Mutating a minibinder against a bacterial class I SAM-dependent methyltransferase

Target methyltransferase: MRLHAVRDTLGAEGPRHDAGQSERAQRLLNITPETGELLAVLVRATGARRVLEIGTSNGYSTLWLAGATAALGGGVTTLEYAAHKIALAQRNFAHADVEGCVDLIHTDAGAWLAAAGSATFDLVFLDAERTLYCHWWPQLRRVLRPGGLLVVDNALSHATEMAPFAALLQADAAFTCTTLPVGNGELLAVKDA

Starting binder: MRLRPKVDISEEKTPDGTFLILRFTFPPGMPPSEQAKFRSALGVDARDDPETNSVEVRLPLDR

Structure prediction before any mutation:
């Protein structure tokens, strides 16, 4: 499968690339393979066919999501702000032959979310700038369908920076939340039906 | 049945920039120990408002 080959290549290349980068903005900051496996399980377990990802980077996590949801007849919408990462992800998606089920959008996530329809997504994966999550929250909760799943990367590795958003989720009576010690810490939040 | 803070989200424009304001108001009957845990999780930058029994966090939004 071309998807798995490209995915495994990106999994190996990301950490090597980042080890050579002194500037954080140039780093890919990919999820761990264990988080990728978790995402695949969650997509399949929830039956998610309409998946939103915020923070594409080089597309590594997108390939995990796409592989899982495509088996269900679904697709992934993935948002990326940085033009150089868009170009990189486009090449990787073409190599992986997933352009038919991945919708890569070069956009500001806040503006895009404001225009998106309510209850559109079965699963939302956040892997972007954590200081923006609280700002996005009213629209994030709106676009997630009742019964849908929110997954947030880096909940343990960046716990201090994540704290305001984790508190927002904890205070929201419509959500049931837990954090798993998988990879860099995955916050899971289910929106009540 | 665990009581939860009420959350209000707003924006504040100042000469130094725009801030996102998260206000968590603790309902009557929420145990003081649970309120303290919530405040501790927000970190040292959270600001108490005893008149409304709430805690507030200001997050920078822009340049």
């Amino acid at each position: 499968m071309r998807l798995h080959a490209v995915r495994d290549t990106l999994g190996a290349e990301g950490p090597r690339h980042d080890a050579g980068q002194s500037e954080r903005a140039q780093r890919l900051l990919n999820i761990t393979p264990e988080t990728g496996e978790l995402l695949a399980v969650l997509v399949r377990a929830t039956g998610a066919r309409r998946v939103l990802e915020i923070g594409t980077s080089n597309g590594y996590s997108t390939l995990w999501l796409a592989g899982a949801t495509a088996a269900l007849g679904g697709g992934v919408t993935t948002l990326e702000y940085a033009a150089h990462k868009i170009a990189l992800a486009q090449r990787n998606f073409a190599h992986a032959d997933v352009e038919g089920c991945v919708d890569l959008i070069h956009t500001d996530a806040g503006a895009w979310l404001a225009a998106a329809g309510s209850a559109t997504f079965d699963l939302v994966f956040l892997d972007a700038e954590r200081t923006l999550y609280c700002h996005w929250w009213p629209q994030l909760r709106r676009v997630l369908r009742p019964g849908g799943l929110l997954v947030v990367d880096n909940a343990l590795s960046h716990a201090t920076e994540m704290a305001p958003f984790a508190a927002l989720l904890q205070a929201d009576a419509a959500f049931t939340c837990t954090t798993l010690p998988v990879g860099n810490g995955e916050l899971l939040a289910v929106k009540d039906a | 049945m665990r009581l939860r803070p009420k959350v209000d989200i707003s924006e504040e424009k100042t000469p130094d920039g725009t801030f996102l304001i998260l206000r968590f108001t603790f309902p009557p009957g929420m145990p003081p120990s649970e309120q303290a845990k919530f405040r501790s999780a927000l970190g040292v930058d959270a600001r108490d408002d005893p008149e409304t029994n709430s805690v507030e966090v200001r997050l920078p939004l822009d340049r």

Every structure and binding outcome here comes from prediction, and nothing was measured.

1. Leu20, on the binder's second strand, packs against the target's Cys134 and His135. What does p.Leu20Thr do to the starting design? Result: The mutant ranks about level with it and is not kept. Thr20 loses Cys134 but still packs on His135 and adds a hydrogen bond to it. The binder's Arg63 also reaches the target's Tyr81 and Leu132 and forms a salt bridge with Asp108. These gains may simply offset the lost packing.

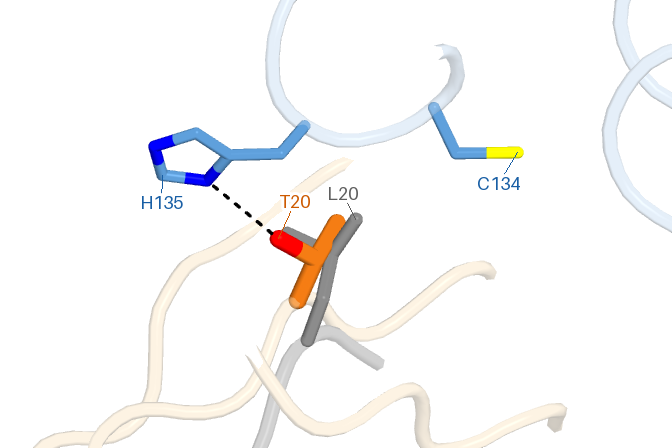
The p.Leu20Thr site beside the target's Cys134 and His135, with the old side chain gray, the new one orange and target residues blue. Throughout, dashed lines are the polar contacts of just the one model drawn; some don't hold up in repeat predictions, and the text doesn't count them.

2. Glu11, on the binder's first strand, only grazes the target's His135, while Leu42, on its helix, rests on the target's Ala167. How does p.Glu11Asn + p.Leu42His fare? Result: It is far inferior by the score, and no reliable pose emerges. Removing a negative charge could be responsible, as could setting a polar ring against a nonpolar patch, but this pair cannot separate the two.

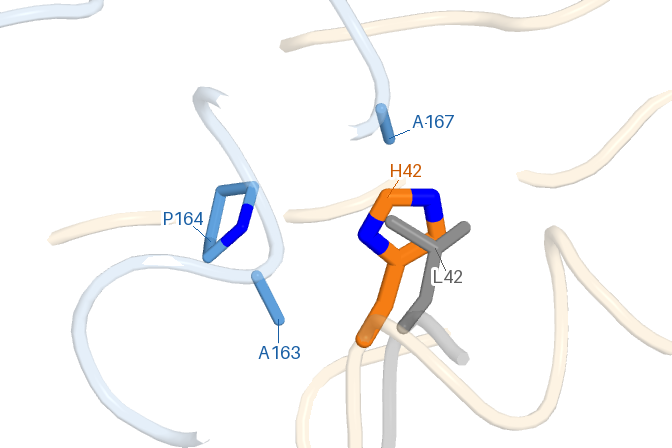
The p.Leu42His mutation, laid onto the earlier design's pose, with the target's Ala163, Pro164 and Ala167.

3. The binder's Pro5 sits in a loop against the target's Ala171, and its Leu22, on the second strand, touches the target's Cys134 and Leu168. What follows from p.Pro5Ser + p.Leu22Met? Result: The mutant ranks lower, and its placement on the target is uncertain. Both replacements are more flexible than the originals, which may loosen the fit, though neither can be blamed individually.

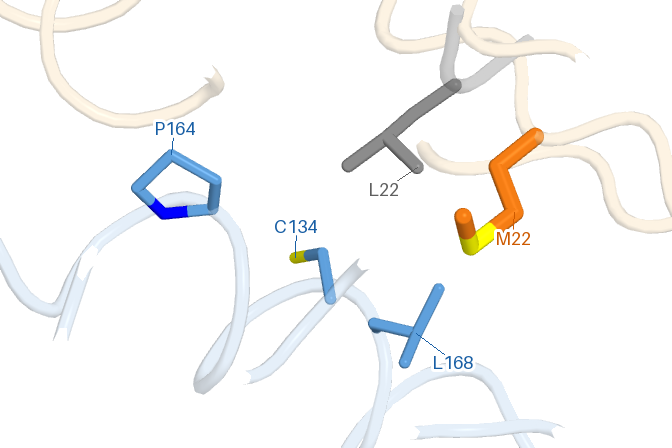
The p.Leu22Met mutation with the target's Cys134, Pro164 and Leu168.

4. Leu59, on the binder's fourth strand, contacts Cys134 and Pro164, which belong to two different target helices. What is the effect of p.Leu59Phe? Result: It is predicted to weaken binding greatly, leaving no dependable pose. Phenylalanine is hydrophobic too, so the likely problem is shape: a broad, rigid ring may not fit where leucine does.

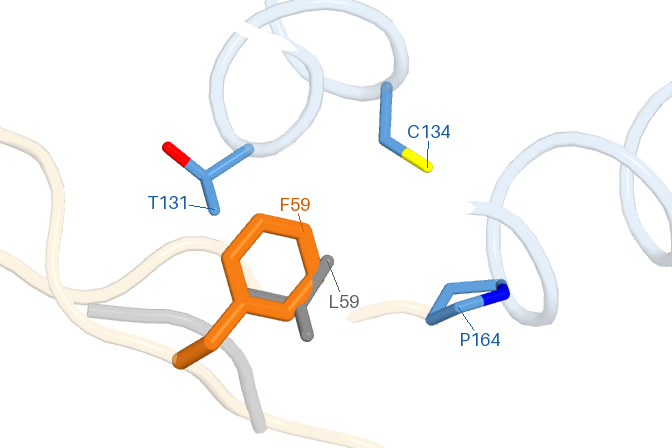
The p.Leu59Phe mutation with the target's Thr131, Cys134 and Pro164.

5. The binder's Glu11 and Leu20 both lie by the target's His135, and Leu20 also meets Cys134. Where does p.Glu11Arg + p.Leu20His rank? Result: It ranks far lower than the starting design, and the binder cannot be placed with confidence. Charge reversal at position 11 or a ring crowding position 20 could each disturb this patch.

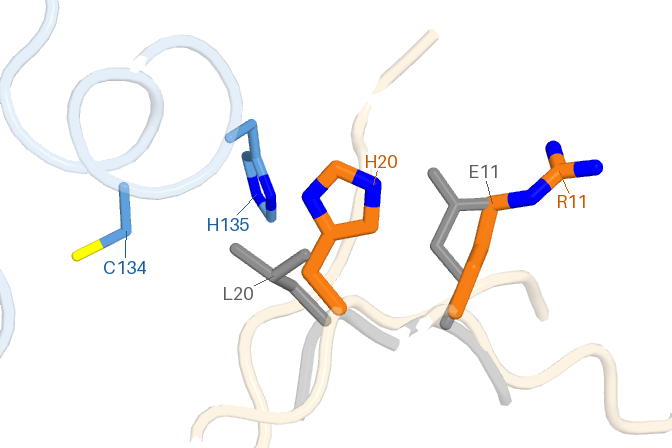
The p.Glu11Arg and p.Leu20His mutations with the target's Cys134 and His135.

6. What happens with p.Pro5Ala alone, replacing the binder's loop proline that leans on the target's Ala171? Result: The modelled interaction gets weaker, and the pose is unreliable. Proline restricts the backbone as well as offering a nonpolar surface. Alanine and the serine of mutant 3 both lack that restraint, suggesting that this loop benefits from stiffness.

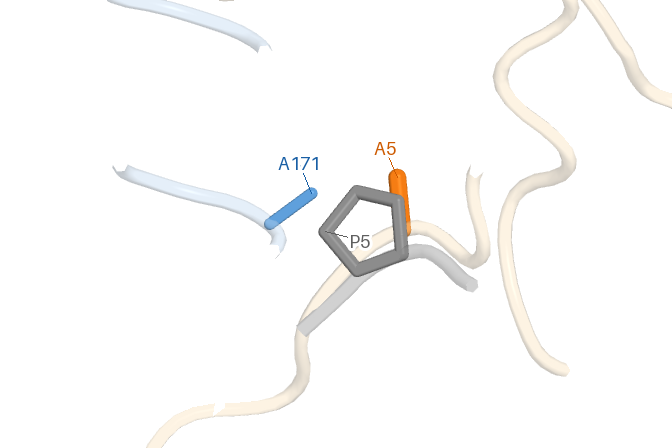
The p.Pro5Ala mutation with the target's Ala171.

7. Ile9, on the binder's first strand, packs against the target's Leu168. How does p.Ile9Met compare with the starting design? Result: The mutant is far superior by the score and becomes the best design so far. Met9 contacts the target's Pro138 in place of Leu168. Its longer, unbranched chain probably reaches nonpolar surface that isoleucine cannot, although one exchanged contact hardly explains so large a gain.

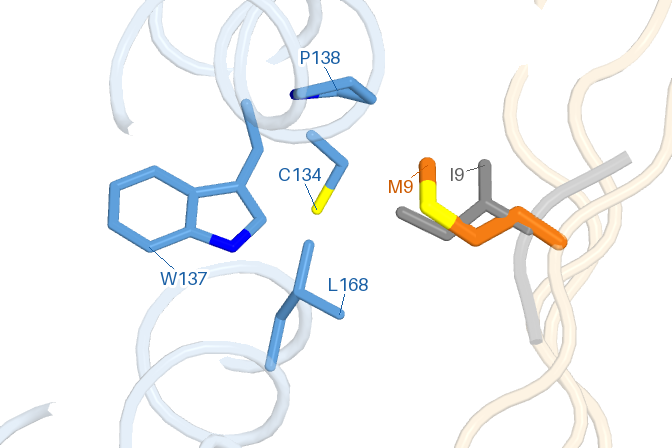
The p.Ile9Met mutation with the target's Cys134, Trp137, Pro138 and Leu168.

8. Asp45 lies in a binder loop and has no consistent contact with the target. What comes of adding p.Asp45Leu to the Met9 design? Result: The mutant ranks lower. Leu45 does pack on the target's Pro164, and the binder's Arg63 gains the target's Tyr81 and a salt bridge to Asp108, but the binder's Phe38 loses the target's Gln170. The new contacts may come at the price of a shifted helix or a less favorable loop shape.

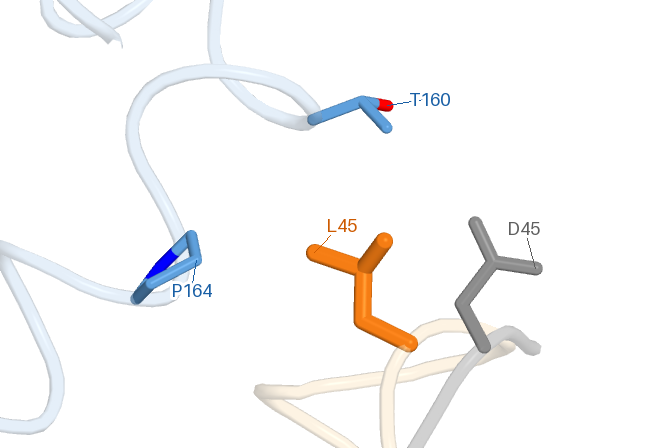
The p.Asp45Leu mutation with the target's Thr160 and Pro164.

9. Phe24, on the binder's second strand, covers Ala167, Leu168 and Ala171 along one target helix. How does the design respond to p.Phe24Trp? Result: The modelled interaction gets much weaker. Trp24 instead packs on the target's Cys134 and Pro164 and hydrogen-bonds to the Pro164 backbone. The larger ring seems unable to occupy phenylalanine's place, and its new bond apparently does not make up for that.

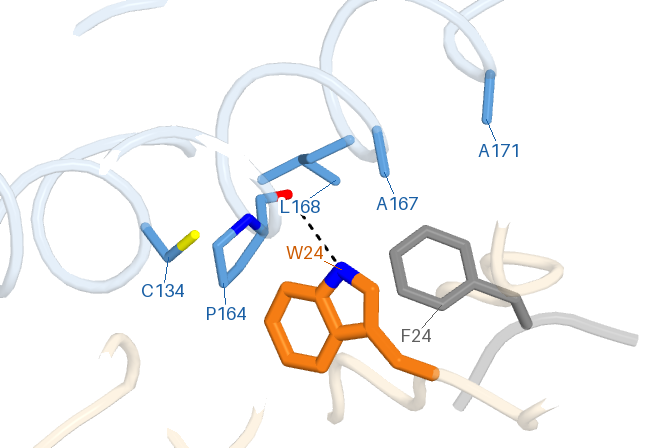
The p.Phe24Trp mutation with the target's Cys134, Pro164, Ala167, Leu168 and Ala171.

10. Arg4, in the binder's opening loop, hydrogen-bonds to the backbone of the target's Gln170 and packs on Ala171 and Ala173. What does p.Arg4Met do? Result: It is predicted to weaken binding sharply, and no trustworthy pose is found. Methionine keeps a long chain but cannot donate side-chain hydrogen bonds. Arginine's positive tip probably suits the exposed carbonyls at the end of this target helix.

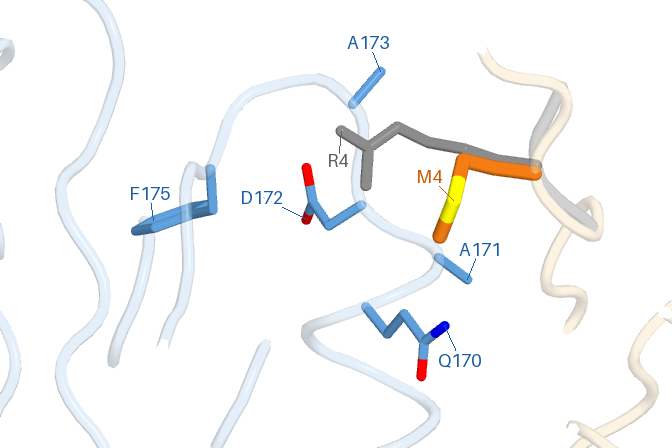
The p.Arg4Met mutation, laid onto the earlier design's pose, with the target's Gln170, Ala171, Asp172, Ala173 and Phe175.

11. In the best design so far, the binder's Leu22 and Leu59 both touch the target's Cys134, and Leu59 also touches Pro164. How does p.Leu22Phe + p.Leu59Arg perform? Result: It is far inferior by the score, without a convincing pose. Two larger side chains, one of them charged, may overcrowd the area around Cys134. That would agree with mutant 4, but their separate effects are unknown.

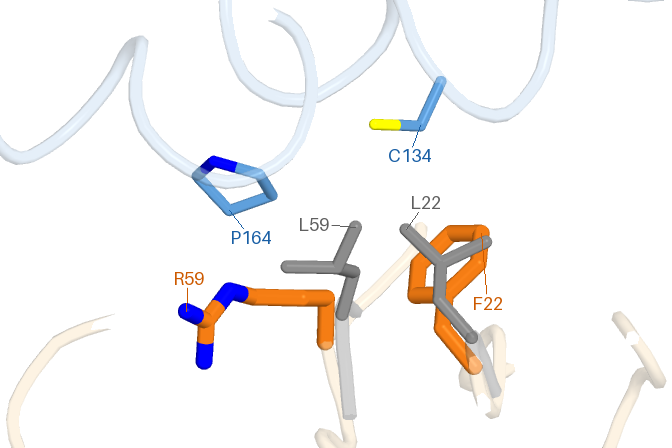
The p.Leu22Phe and p.Leu59Arg mutations, laid onto the earlier design's pose, with the target's Cys134 and Pro164.

12. The binder's Glu11 makes only glancing contact with the target's His135. What is the outcome of p.Glu11Gln, which keeps the size and removes the charge? Result: The mutant ranks far lower, and its binding mode is unresolved. So faint a contact does not explain this. Mutants 2 and 5 also lack the glutamate, suggesting that its negative charge matters, perhaps to His135 or to the binder's own fold.

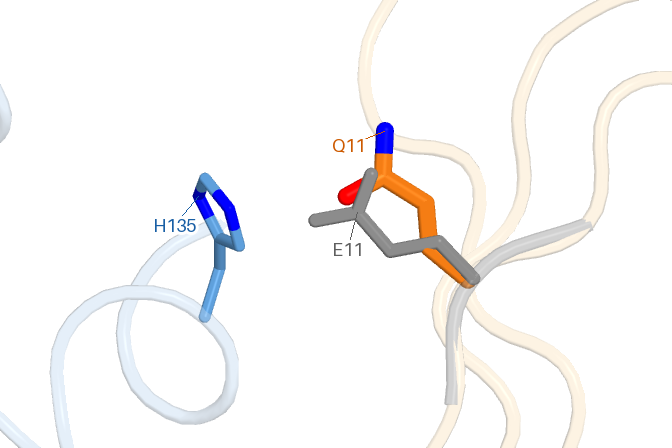
The p.Glu11Gln mutation, laid onto the earlier design's pose, with the target's His135.

13. Leu42, on the binder's helix, packs against the target's Ala167. What changes with the isomeric swap p.Leu42Ile? Result: The modelled interaction gets weaker. Ile42 merely brushes the target's Ala163 and Ala167. Elsewhere, the binder's Arg4 gains a hydrogen bond to the backbone of the target's Asp172, and its Phe38 gains the target's Ala171. Branching nearer the backbone probably keeps isoleucine from packing as closely as leucine.

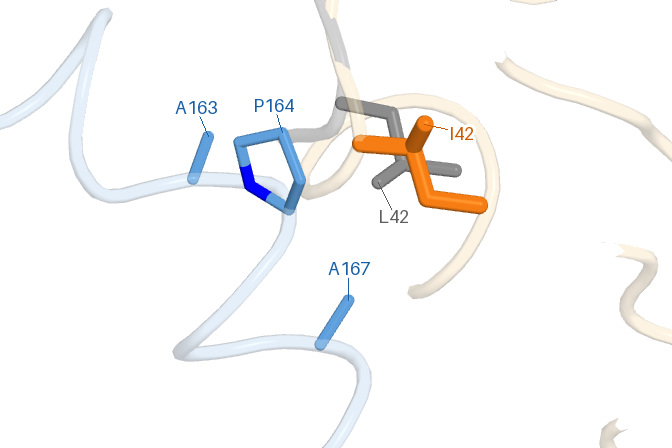
The p.Leu42Ile mutation with the target's Ala163, Pro164 and Ala167.

14. Phe38, also on the binder's helix, lies against the target's Ala167 and Gln170. Where does p.Phe38Tyr leave the Met9 design? Result: The mutation is predicted to strengthen binding and is carried forward. Tyr38 keeps both contacts and adds the target's Ala171, which the binder's Phe24 gives up. The binder's Met9, Leu42 and Arg63 gain the target's Trp137, Pro164 and Tyr81, respectively. No hydrogen bond to the target appears for the new hydroxyl, so the benefit may come from subtly reseated packing.

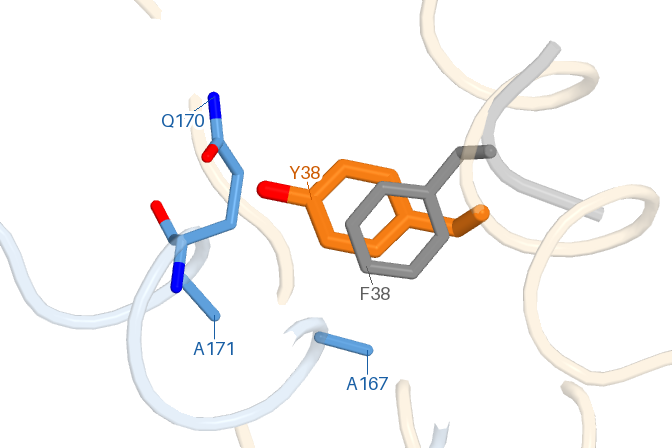
The p.Phe38Tyr mutation with the target's Ala167, Gln170 and Ala171.

15. The binder's Leu20 touches the target's Cys134 and His135, and its Leu59 touches the target's Cys134 and Pro164. How does p.Leu20Asn + p.Leu59Gln fare in the design carrying Met9 and Tyr38? Result: It ranks higher and is kept. Asn20 retains His135 and Gln59 retains Pro164, while both leave Cys134, which the binder's Met9 now contacts. The binder's Val57 and Pro60 gain the target's Pro164 and Thr131, respectively, though its Glu11 loses a hydrogen bond it had by now made to His135. Modestly sized polar residues may let the strands settle more closely, but neither mutation can be credited alone.

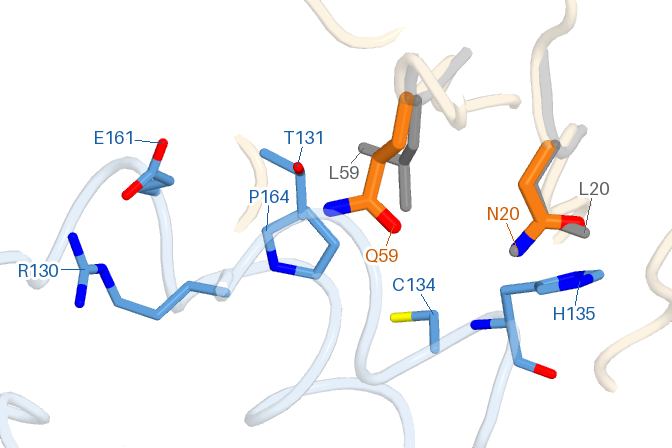
The p.Leu20Asn and p.Leu59Gln mutations with the target's Arg130, Thr131, Cys134, His135, Glu161 and Pro164.

The best design overall carries p.Ile9Met + p.Leu20Asn + p.Phe38Tyr + p.Leu59Gln. It ranks far higher than the starting design, and its interface is predicted with confidence.

Final binder: MRLRPKVDMSEEKTPDGTFNILRFTFPPGMPPSEQAKYRSALGVDARDDPETNSVEVRQPLDR

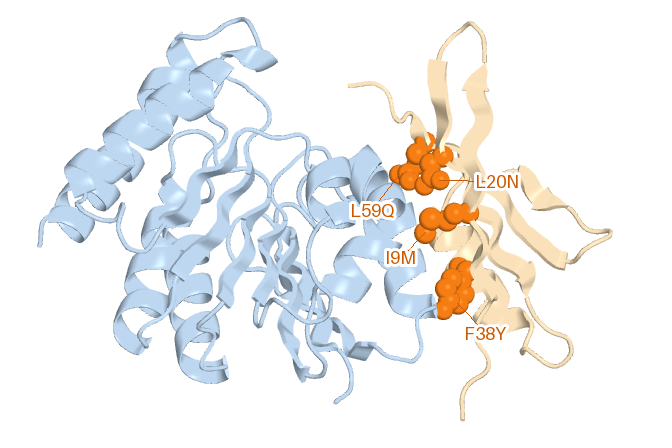
The whole final complex, with the target pale blue, the binder pale orange and side chains that differ from the start as orange spheres.

The predictions favor a binder that covers two largely nonpolar helical patches on this target. Methionine at binder position 9 spans the target's Cys134, Trp137 and Leu168, supported by Leu22 on Cys134. Along the target helix from Pro164 to Ala171, the favored binder residues are Phe24, Tyr38 and Leu42, whose exact shapes appear to matter.

At the edges, the predictions favor arginine at binder position 4 to bond with the target's Gln170 backbone, rigid proline at 5, negatively charged glutamate at 11 and the original aspartate at 45. Positions 20 and 59 accept neutral amides as a pair, against the target's His135 and Pro164. The binder's Arg63 ends up paired with the target's Asp108, but that salt bridge also appears in mutants that do not rank higher.

The changes to avoid are larger rings at binder positions 24 and 59, isoleucine at 42, and loss of the proline at 5 or the charges at 4 and 11. An added hydrophobic contact or hydrogen bond is not enough for the predictions to favor a design, especially when existing packing is lost.